# Designing a nanobody against an HTH hxlR-type protein

The target is an HTH hxlR-type domain-containing protein from Methanobacteriaceae.

Target sequence: MTLNPRKLEYYERKYERNPVEEAVKYLSNKWTLHILRDLFLGKCRFNEFNANRKSLDNKSLSRCLKTMENNGLIYKVIDENDSRNTQYFLTDKGRSFNRVFYELLLFAIENDEDNEFYSDYEKDELKEMYKEILEIA

Starting nanobody, numbered sequentially along the chain: QVQLQESGGGLVQPGGSLRLSCAASGSDGSLIIMGWYRQAPGKQRELVAAILEKGYAHYADSVKGRFTISRDNAKNTVYLQMNSLKPEDTAVYYCTAVPENSQVLYWGQGTQVTVSS

Predicted complex (target, then binder):
């Protein structure tokens, strides 16, 4: 298929939207990717998401979780008898971020120039670990 | 109103296996999450495993590799296969379910699992 740039402009004018920009709204909170990773790792409780994260205070975490819930990325599961038992799980929409998350990882390690942070071996290991965590075939 | 009925609990020796089942009735729509909690004497209830409608499963760290959760959506039934049981697994096991629209946990009555030599 040959790309026709004028057809792309036509779709953007016709619908008054850019589909990639619309998708970016799901990442508007800077903590969203950190929380998504934790959810893929099987964490589900509020205090698990802010463990070992000095700059993520409770107010910021609450806002991020609320935004993610409002955007349909997570279920908030309420135990009416014990509020400490509130849990969070990925929706089908939220889980569909698995490949987006993986491509962000690939971008990061491909641009770790001169292996500033990771050796070539460690980069390969990260790819395989994240394939398993994100359930990518 | 979702009603949950557990079965399959009992007494087993360390290293043994049990399979818990839980049937749900009374739901007007899909159950987005079904799962199992447990409560040992003197302890808080803890999540053991949960499974989403499409089969994605979550496990507590203490049971990973030993327990397998599964569900049969046609029967609205969730299962917990418990292998390599330890005395620390002794607890009352509660079935749970979450309807799509309310997102509130419903609870079964519980079934006792005892792991003792």

Nothing here was tested at the bench: all structures and effects on binding are computed.

## CDR2 and the CDR3 strand

The starting nanobody is the first template, the best design so far. Its K54 (CDR2) forms a salt bridge with target D92, while L105 (CDR3) touches target V77 and D79 and pairs backbones with I78. Is K54N/L105I likely to harm binding?

Yes, it is predicted to be harmful, and the template stays. No reliable complex emerges. Asparagine gives up the charge and isoleucine branches near the backbone, but neither can be singled out.

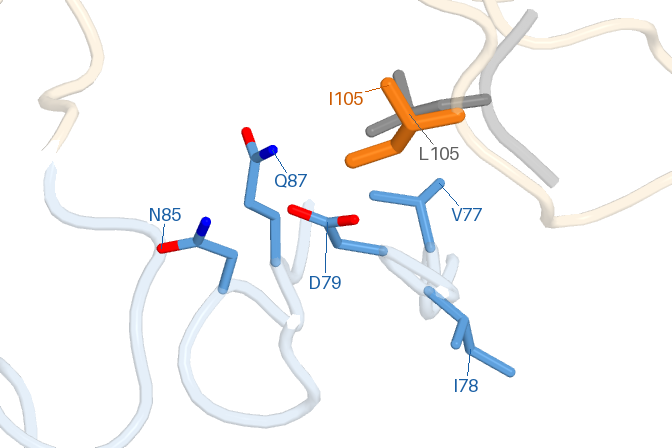
L105I near target V77, I78 and D79, with the old side chain gray, the new one orange and target residues blue. These views use one predicted model apiece and draw its polar contacts as dashes; the discussion ignores those that don't recur across predictions.

Binder H58, in CDR2, rests against target F89. With H58M, would the modelled complex be more or less stable?

More stable, and this becomes the template. M58 keeps F89 and also reaches target G42 and C44. A flexible, nonpolar side chain probably fits this patch better.

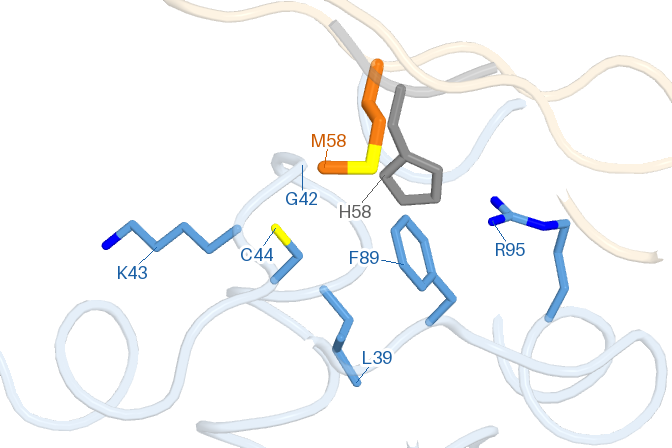
H58M near target G42, C44 and F89.

In CDR2, A50 touches target F89, while Y56 lies against target R95 and hydrogen-bonds to the F40 backbone. What is A50D/Y56F predicted to do to binding?

Binding becomes much weaker, with no dependable pose, so the pair is dropped. Either a charge beside F89 or the missing tyrosine hydroxyl could be responsible.

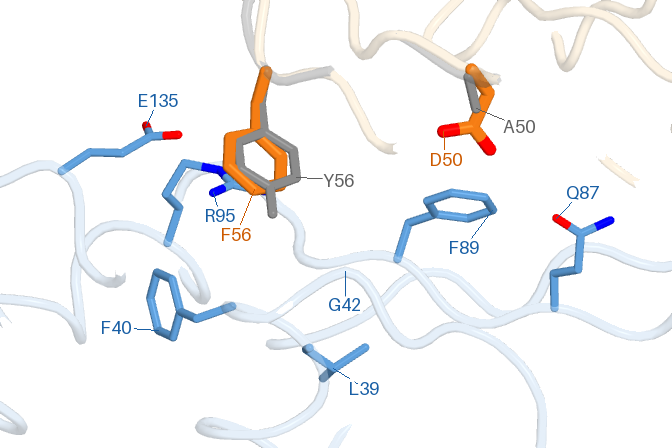
A50D/Y56F laid onto the earlier design's pose, near target F40, F89 and R95.

Binder L105 still contacts target V77, I78 and D79. How does L105M compare with the template in predicted binding?

It comes out ahead and is adopted. The pose shifts: M105 touches target V77 and F89 and makes backbone hydrogen bonds with both I78 and E80. This extended pairing may outweigh the loss of binder K54's salt bridge.

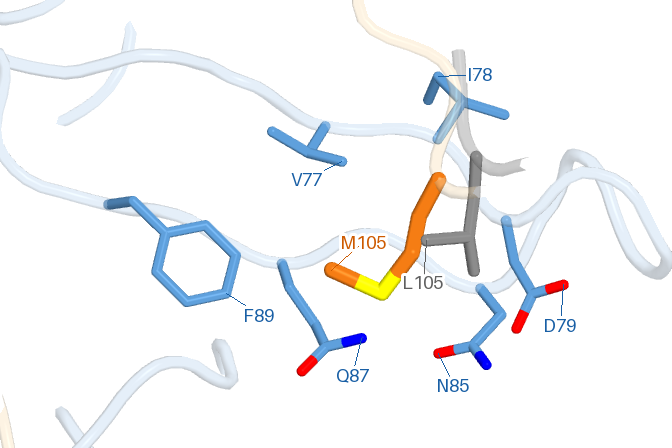
L105M near target V77, I78 and F89.

## Around target Y75, F89 and E80

I33, in CDR1, touches target Y75 and F89; Q103, in CDR3, hydrogen-bonds to the backbone of target K76 and I78. Is I33Y/Q103Y likely to hurt binding?

Yes, severely in the prediction, and it is discarded. The binder finds no convincing placement. Two added rings may crowd the area around Y75, though one alone might be the cause.

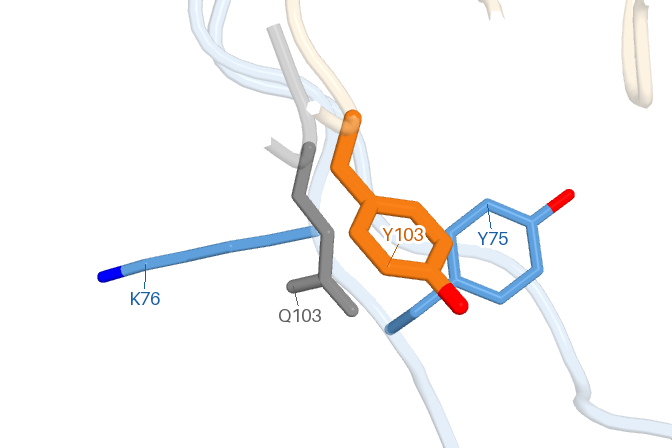
Q103Y near target Y75 and K76.

Besides I33 on target Y75 and F89, the binder has CDR2's L52 against target L90, T91 and D92. Would I33R/L52A make the computed complex more or less stable?

Far less stable, so the template stands. R33 touches only F89, and A52 has no steady partner. Lost nonpolar contact plausibly explains this, and the return of binder K54's salt bridge does not compensate.

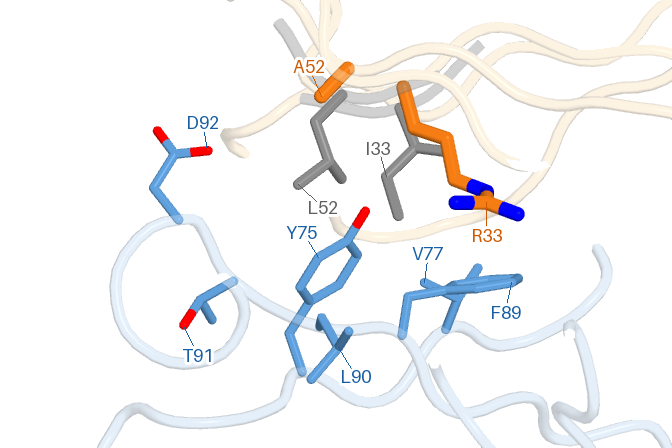
I33R/L52A near target Y75, F89, T91 and D92.

Binder V104, in CDR3, leans on target E80. What consequence is expected from V104Q?

Binding becomes much weaker, no trustworthy pose is found, and valine stays. Valine favors an extended backbone, so it may support the neighboring strand pairing better than glutamine does.

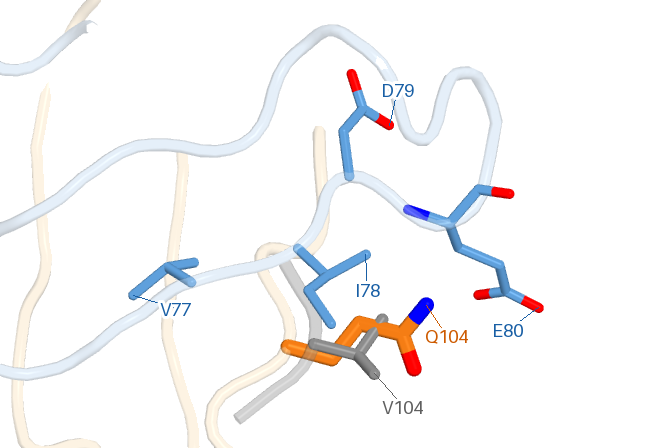
V104Q near target I78, D79 and E80.

CDR3's Y106 also lies against target E80. Where does Y106E stand against the template on predicted binding?

Far behind, and it is rejected. E106 holds no steady contact, and binder A50 loses target F89. The change removes a broad ring and probably adds repulsion from E80.

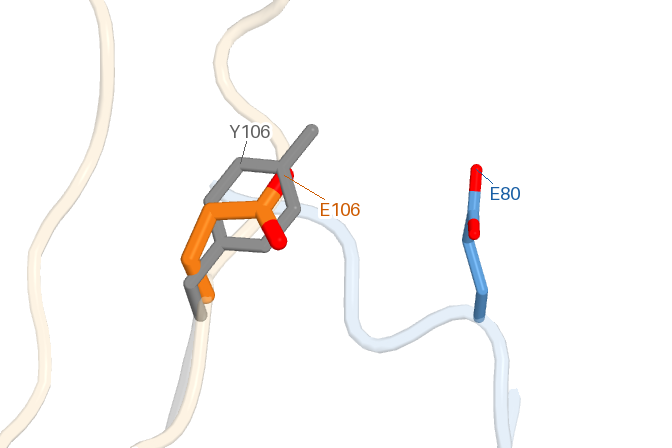
Y106E near target E80.

Binder A50 touches target F89, and V104 touches target E80. Is A50I/V104I likely to be harmful?

No, it is predicted to help and becomes the template. Both isoleucines keep those partners, and binder M58 regains target G42. Larger nonpolar side chains may fill space better, though this design alone cannot say which matters.

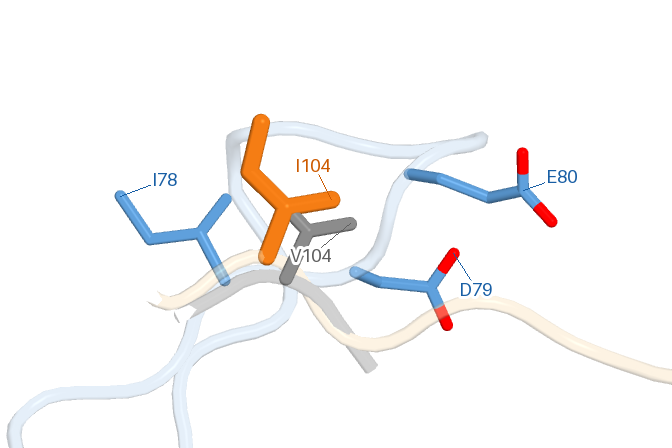
V104I near target I78, D79 and E80.

## The CDR2 edge and the side of CDR3

Binder K54 touches target D92, and M58 spans target G42 and F89. With K54R/M58Y, is the complex predicted to be more or less stable?

Less stable, so neither change is kept. R54 forms a salt bridge with D92, but Y58 touches only G42. Losing F89 may cost more than the exposed charge pair returns.

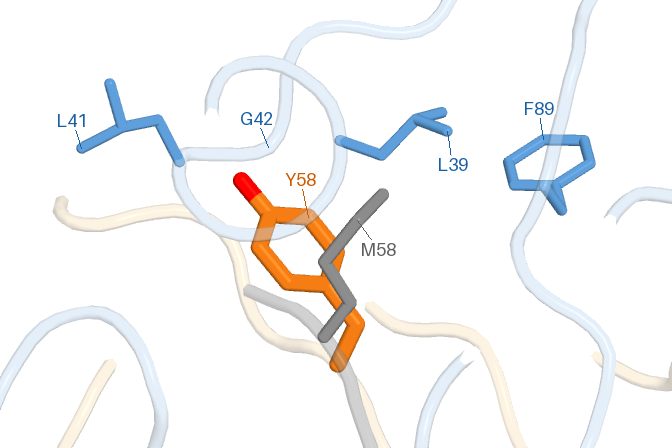
M58Y near target G42 and F89.

Binder I104 sits against target E80. What does the reversion I104V do to modelled binding?

Essentially nothing, and the template keeps isoleucine. Valine makes the same contact, which suggests that A50I supplied most of the earlier gain.

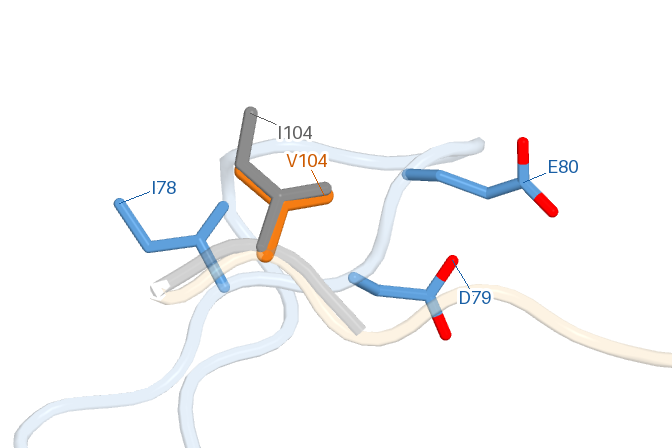
I104V near target I78, D79 and E80.

CDR1's I32 touches target Y75, while I104 meets target E80. How does I32V/I104S stack up in predicted binding?

Far behind the template, which stays. V32 keeps Y75, but S104 only grazes target I78. Binder M105 loses target F89, and W107 loses its backbone hydrogen bond to E80. Serine may be too small and flexible to brace CDR3, although I32V could contribute.

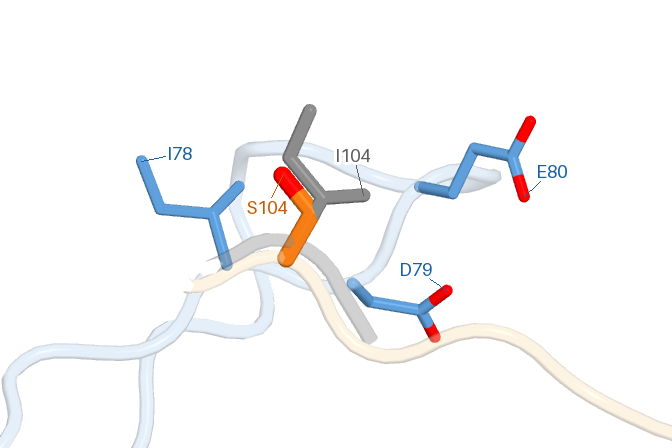
I104S near target I78, D79 and E80.

Binder Y106 still covers target E80. Is Y106A likely to impair binding?

Yes, a loss is predicted, and tyrosine is retained. A106 has no stable contact, and binder M105 and W107 both lose backbone hydrogen bonds to E80. The ring therefore seems useful in itself, with glutamate's charge an additional penalty.

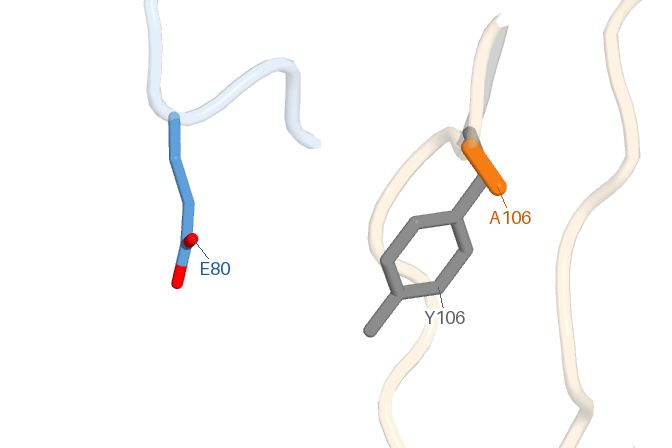
Y106A near target E80.

Binder K54 contacts target D92, and Q103 pairs backbones with target I78. Would K54S/Q103R leave the modelled complex more or less stable?

More stable, and both changes enter the template. S54 hydrogen-bonds to D92, while R103 keeps the pairing and lies against target Y75. Serine suits a nearby carboxylate and arginine suits an aromatic ring, so either or both may help.

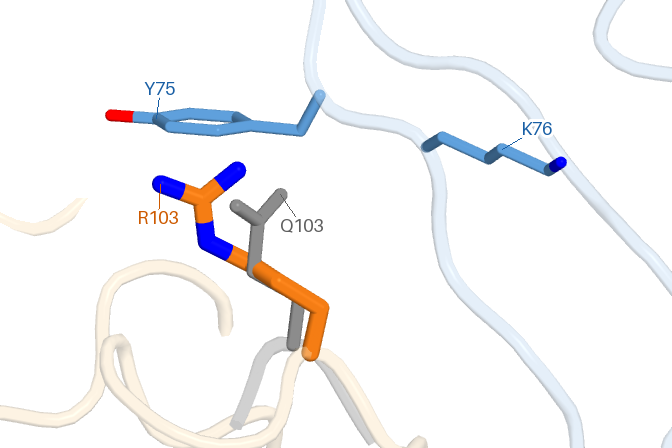
Q103R near target Y75 and K76.

## The target strand from Y75 to E80, and the D92 region

Binder M105 touches target V77 and F89 and pairs with I78 and E80. What effect is expected from M105L?

Binding is about unchanged, and methionine stays. Leucine loses F89 but keeps V77 and both backbone pairings. In this template, the pairing apparently no longer needs methionine.

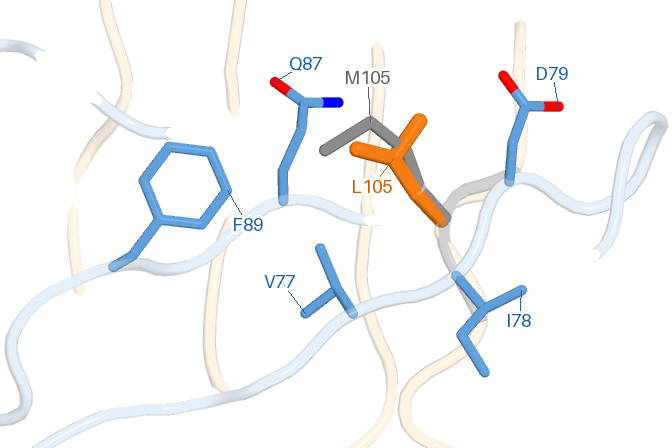
M105L near target V77, I78 and F89.

Binder I32 and I104 rest on target Y75 and E80, respectively. How does I32Q/I104T fare against the template in predicted binding?

It falls behind and is set aside. Both contacts persist, and Q32 even adds a hydrogen bond to Y75, so the contacts do not explain the loss. Partly burying two polar groups may carry a cost.

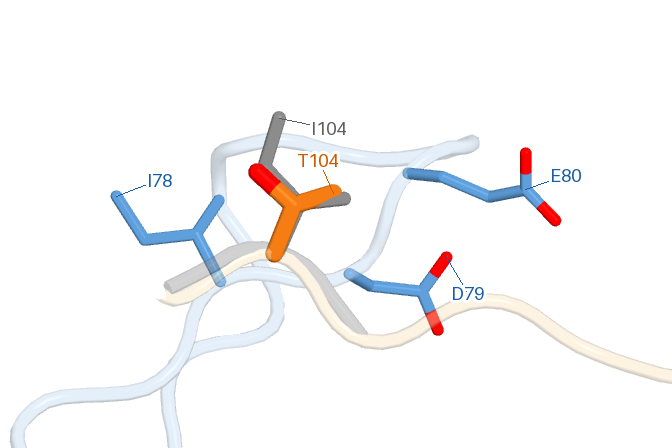
I104T near target I78, D79 and E80.

From that same I32 on target Y75 and I104 on target E80, is I32V/I104F likely to be detrimental?

Yes, predicted binding weakens, and the template holds. V32 keeps Y75 and F104 touches target I78 and E80, but binder R103 loses Y75 and W107 no longer rests against E80. The ring may disturb its neighbors, though I32V is never tested alone.

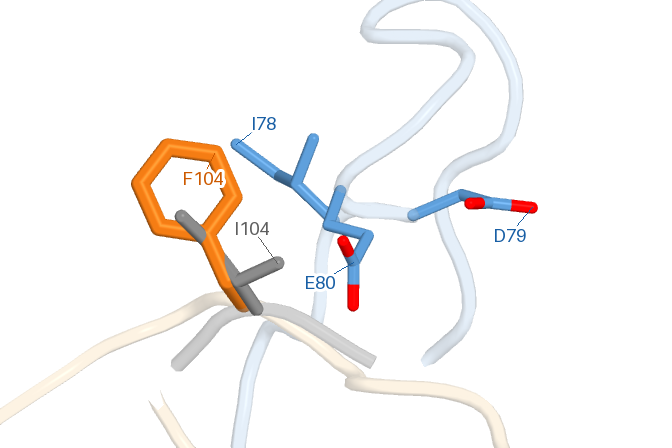
I104F near target I78, D79 and E80.

Binder I32 touches target Y75, and L52 touches target T91. With I32R/L52E, would the computed complex be more or less stable?

Much less stable, and the pair is not kept. R32 stays on Y75, while E52 forms a salt bridge with target R95 but sits close to negatively charged D92. Binder S54 loses its hydrogen bond to D92, and I33 loses Y75. Repulsion is a plausible cause, though R32 may share the blame.

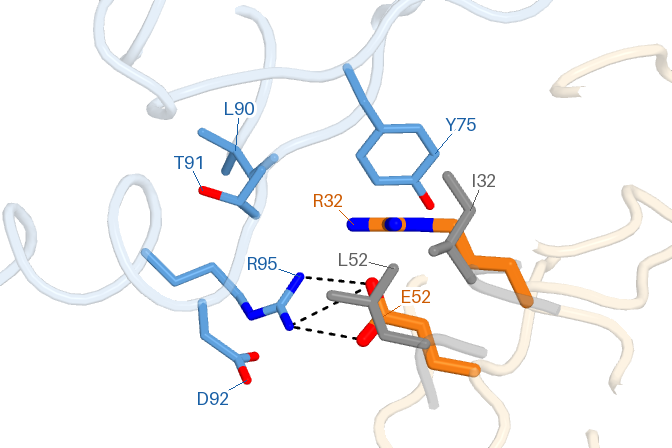
I32R/L52E near target Y75, D92 and R95.

## What the target wants

The best design carries A50I/K54S/H58M/Q103R/V104I/L105M and is predicted to bind far better than the start, with a confidently modelled interface.

Its sequence: QVQLQESGGGLVQPGGSLRLSCAASGSDGSLIIMGWYRQAPGKQRELVAIILESGYAMYADSVKGRFTISRDNAKNTVYLQMNSLKPEDTAVYYCTAVPENSRIMYWGQGTQVTVSS

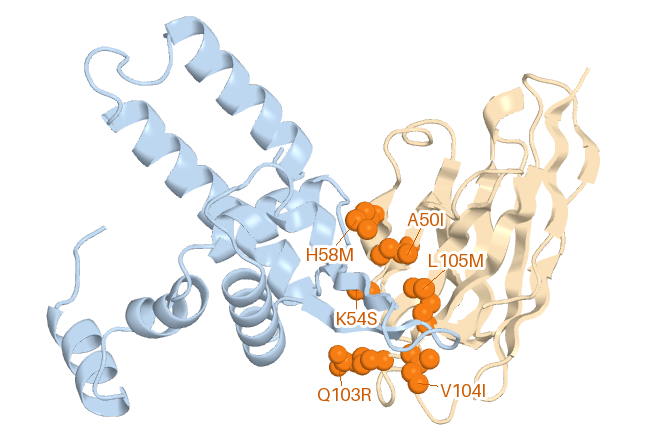
The whole final complex, with the target pale blue, the binder pale orange and side chains that differ from the start as orange spheres.

The predictions favor a CDR3 whose backbone pairs with target I78 and E80 through binder positions 103, 105 and 107. Supporting it are isoleucine or valine at 104, methionine or leucine at 105 over target V77, and tyrosine at 106 against E80.

They also favor nonpolar cover for target F89, from binder I33, I50 and M58, with I32 on target Y75 and L52 on target T91. Binder R103 beside Y75 and S54 beside D92 are favored as a pair. Binder Y37, Y56 and V98 remain on target Q87, R95 and V77, without individual tests.

The predictions argue against glutamine at binder 104 and glutamate or alanine at 106. Less certainly, because the changes came in pairs, they discourage other polar or bulky residues at 104, large residues at 33, and acids at 50 or 52. An added salt bridge or hydrogen bond does not by itself ensure better predicted binding, particularly when nonpolar contact is sacrificed.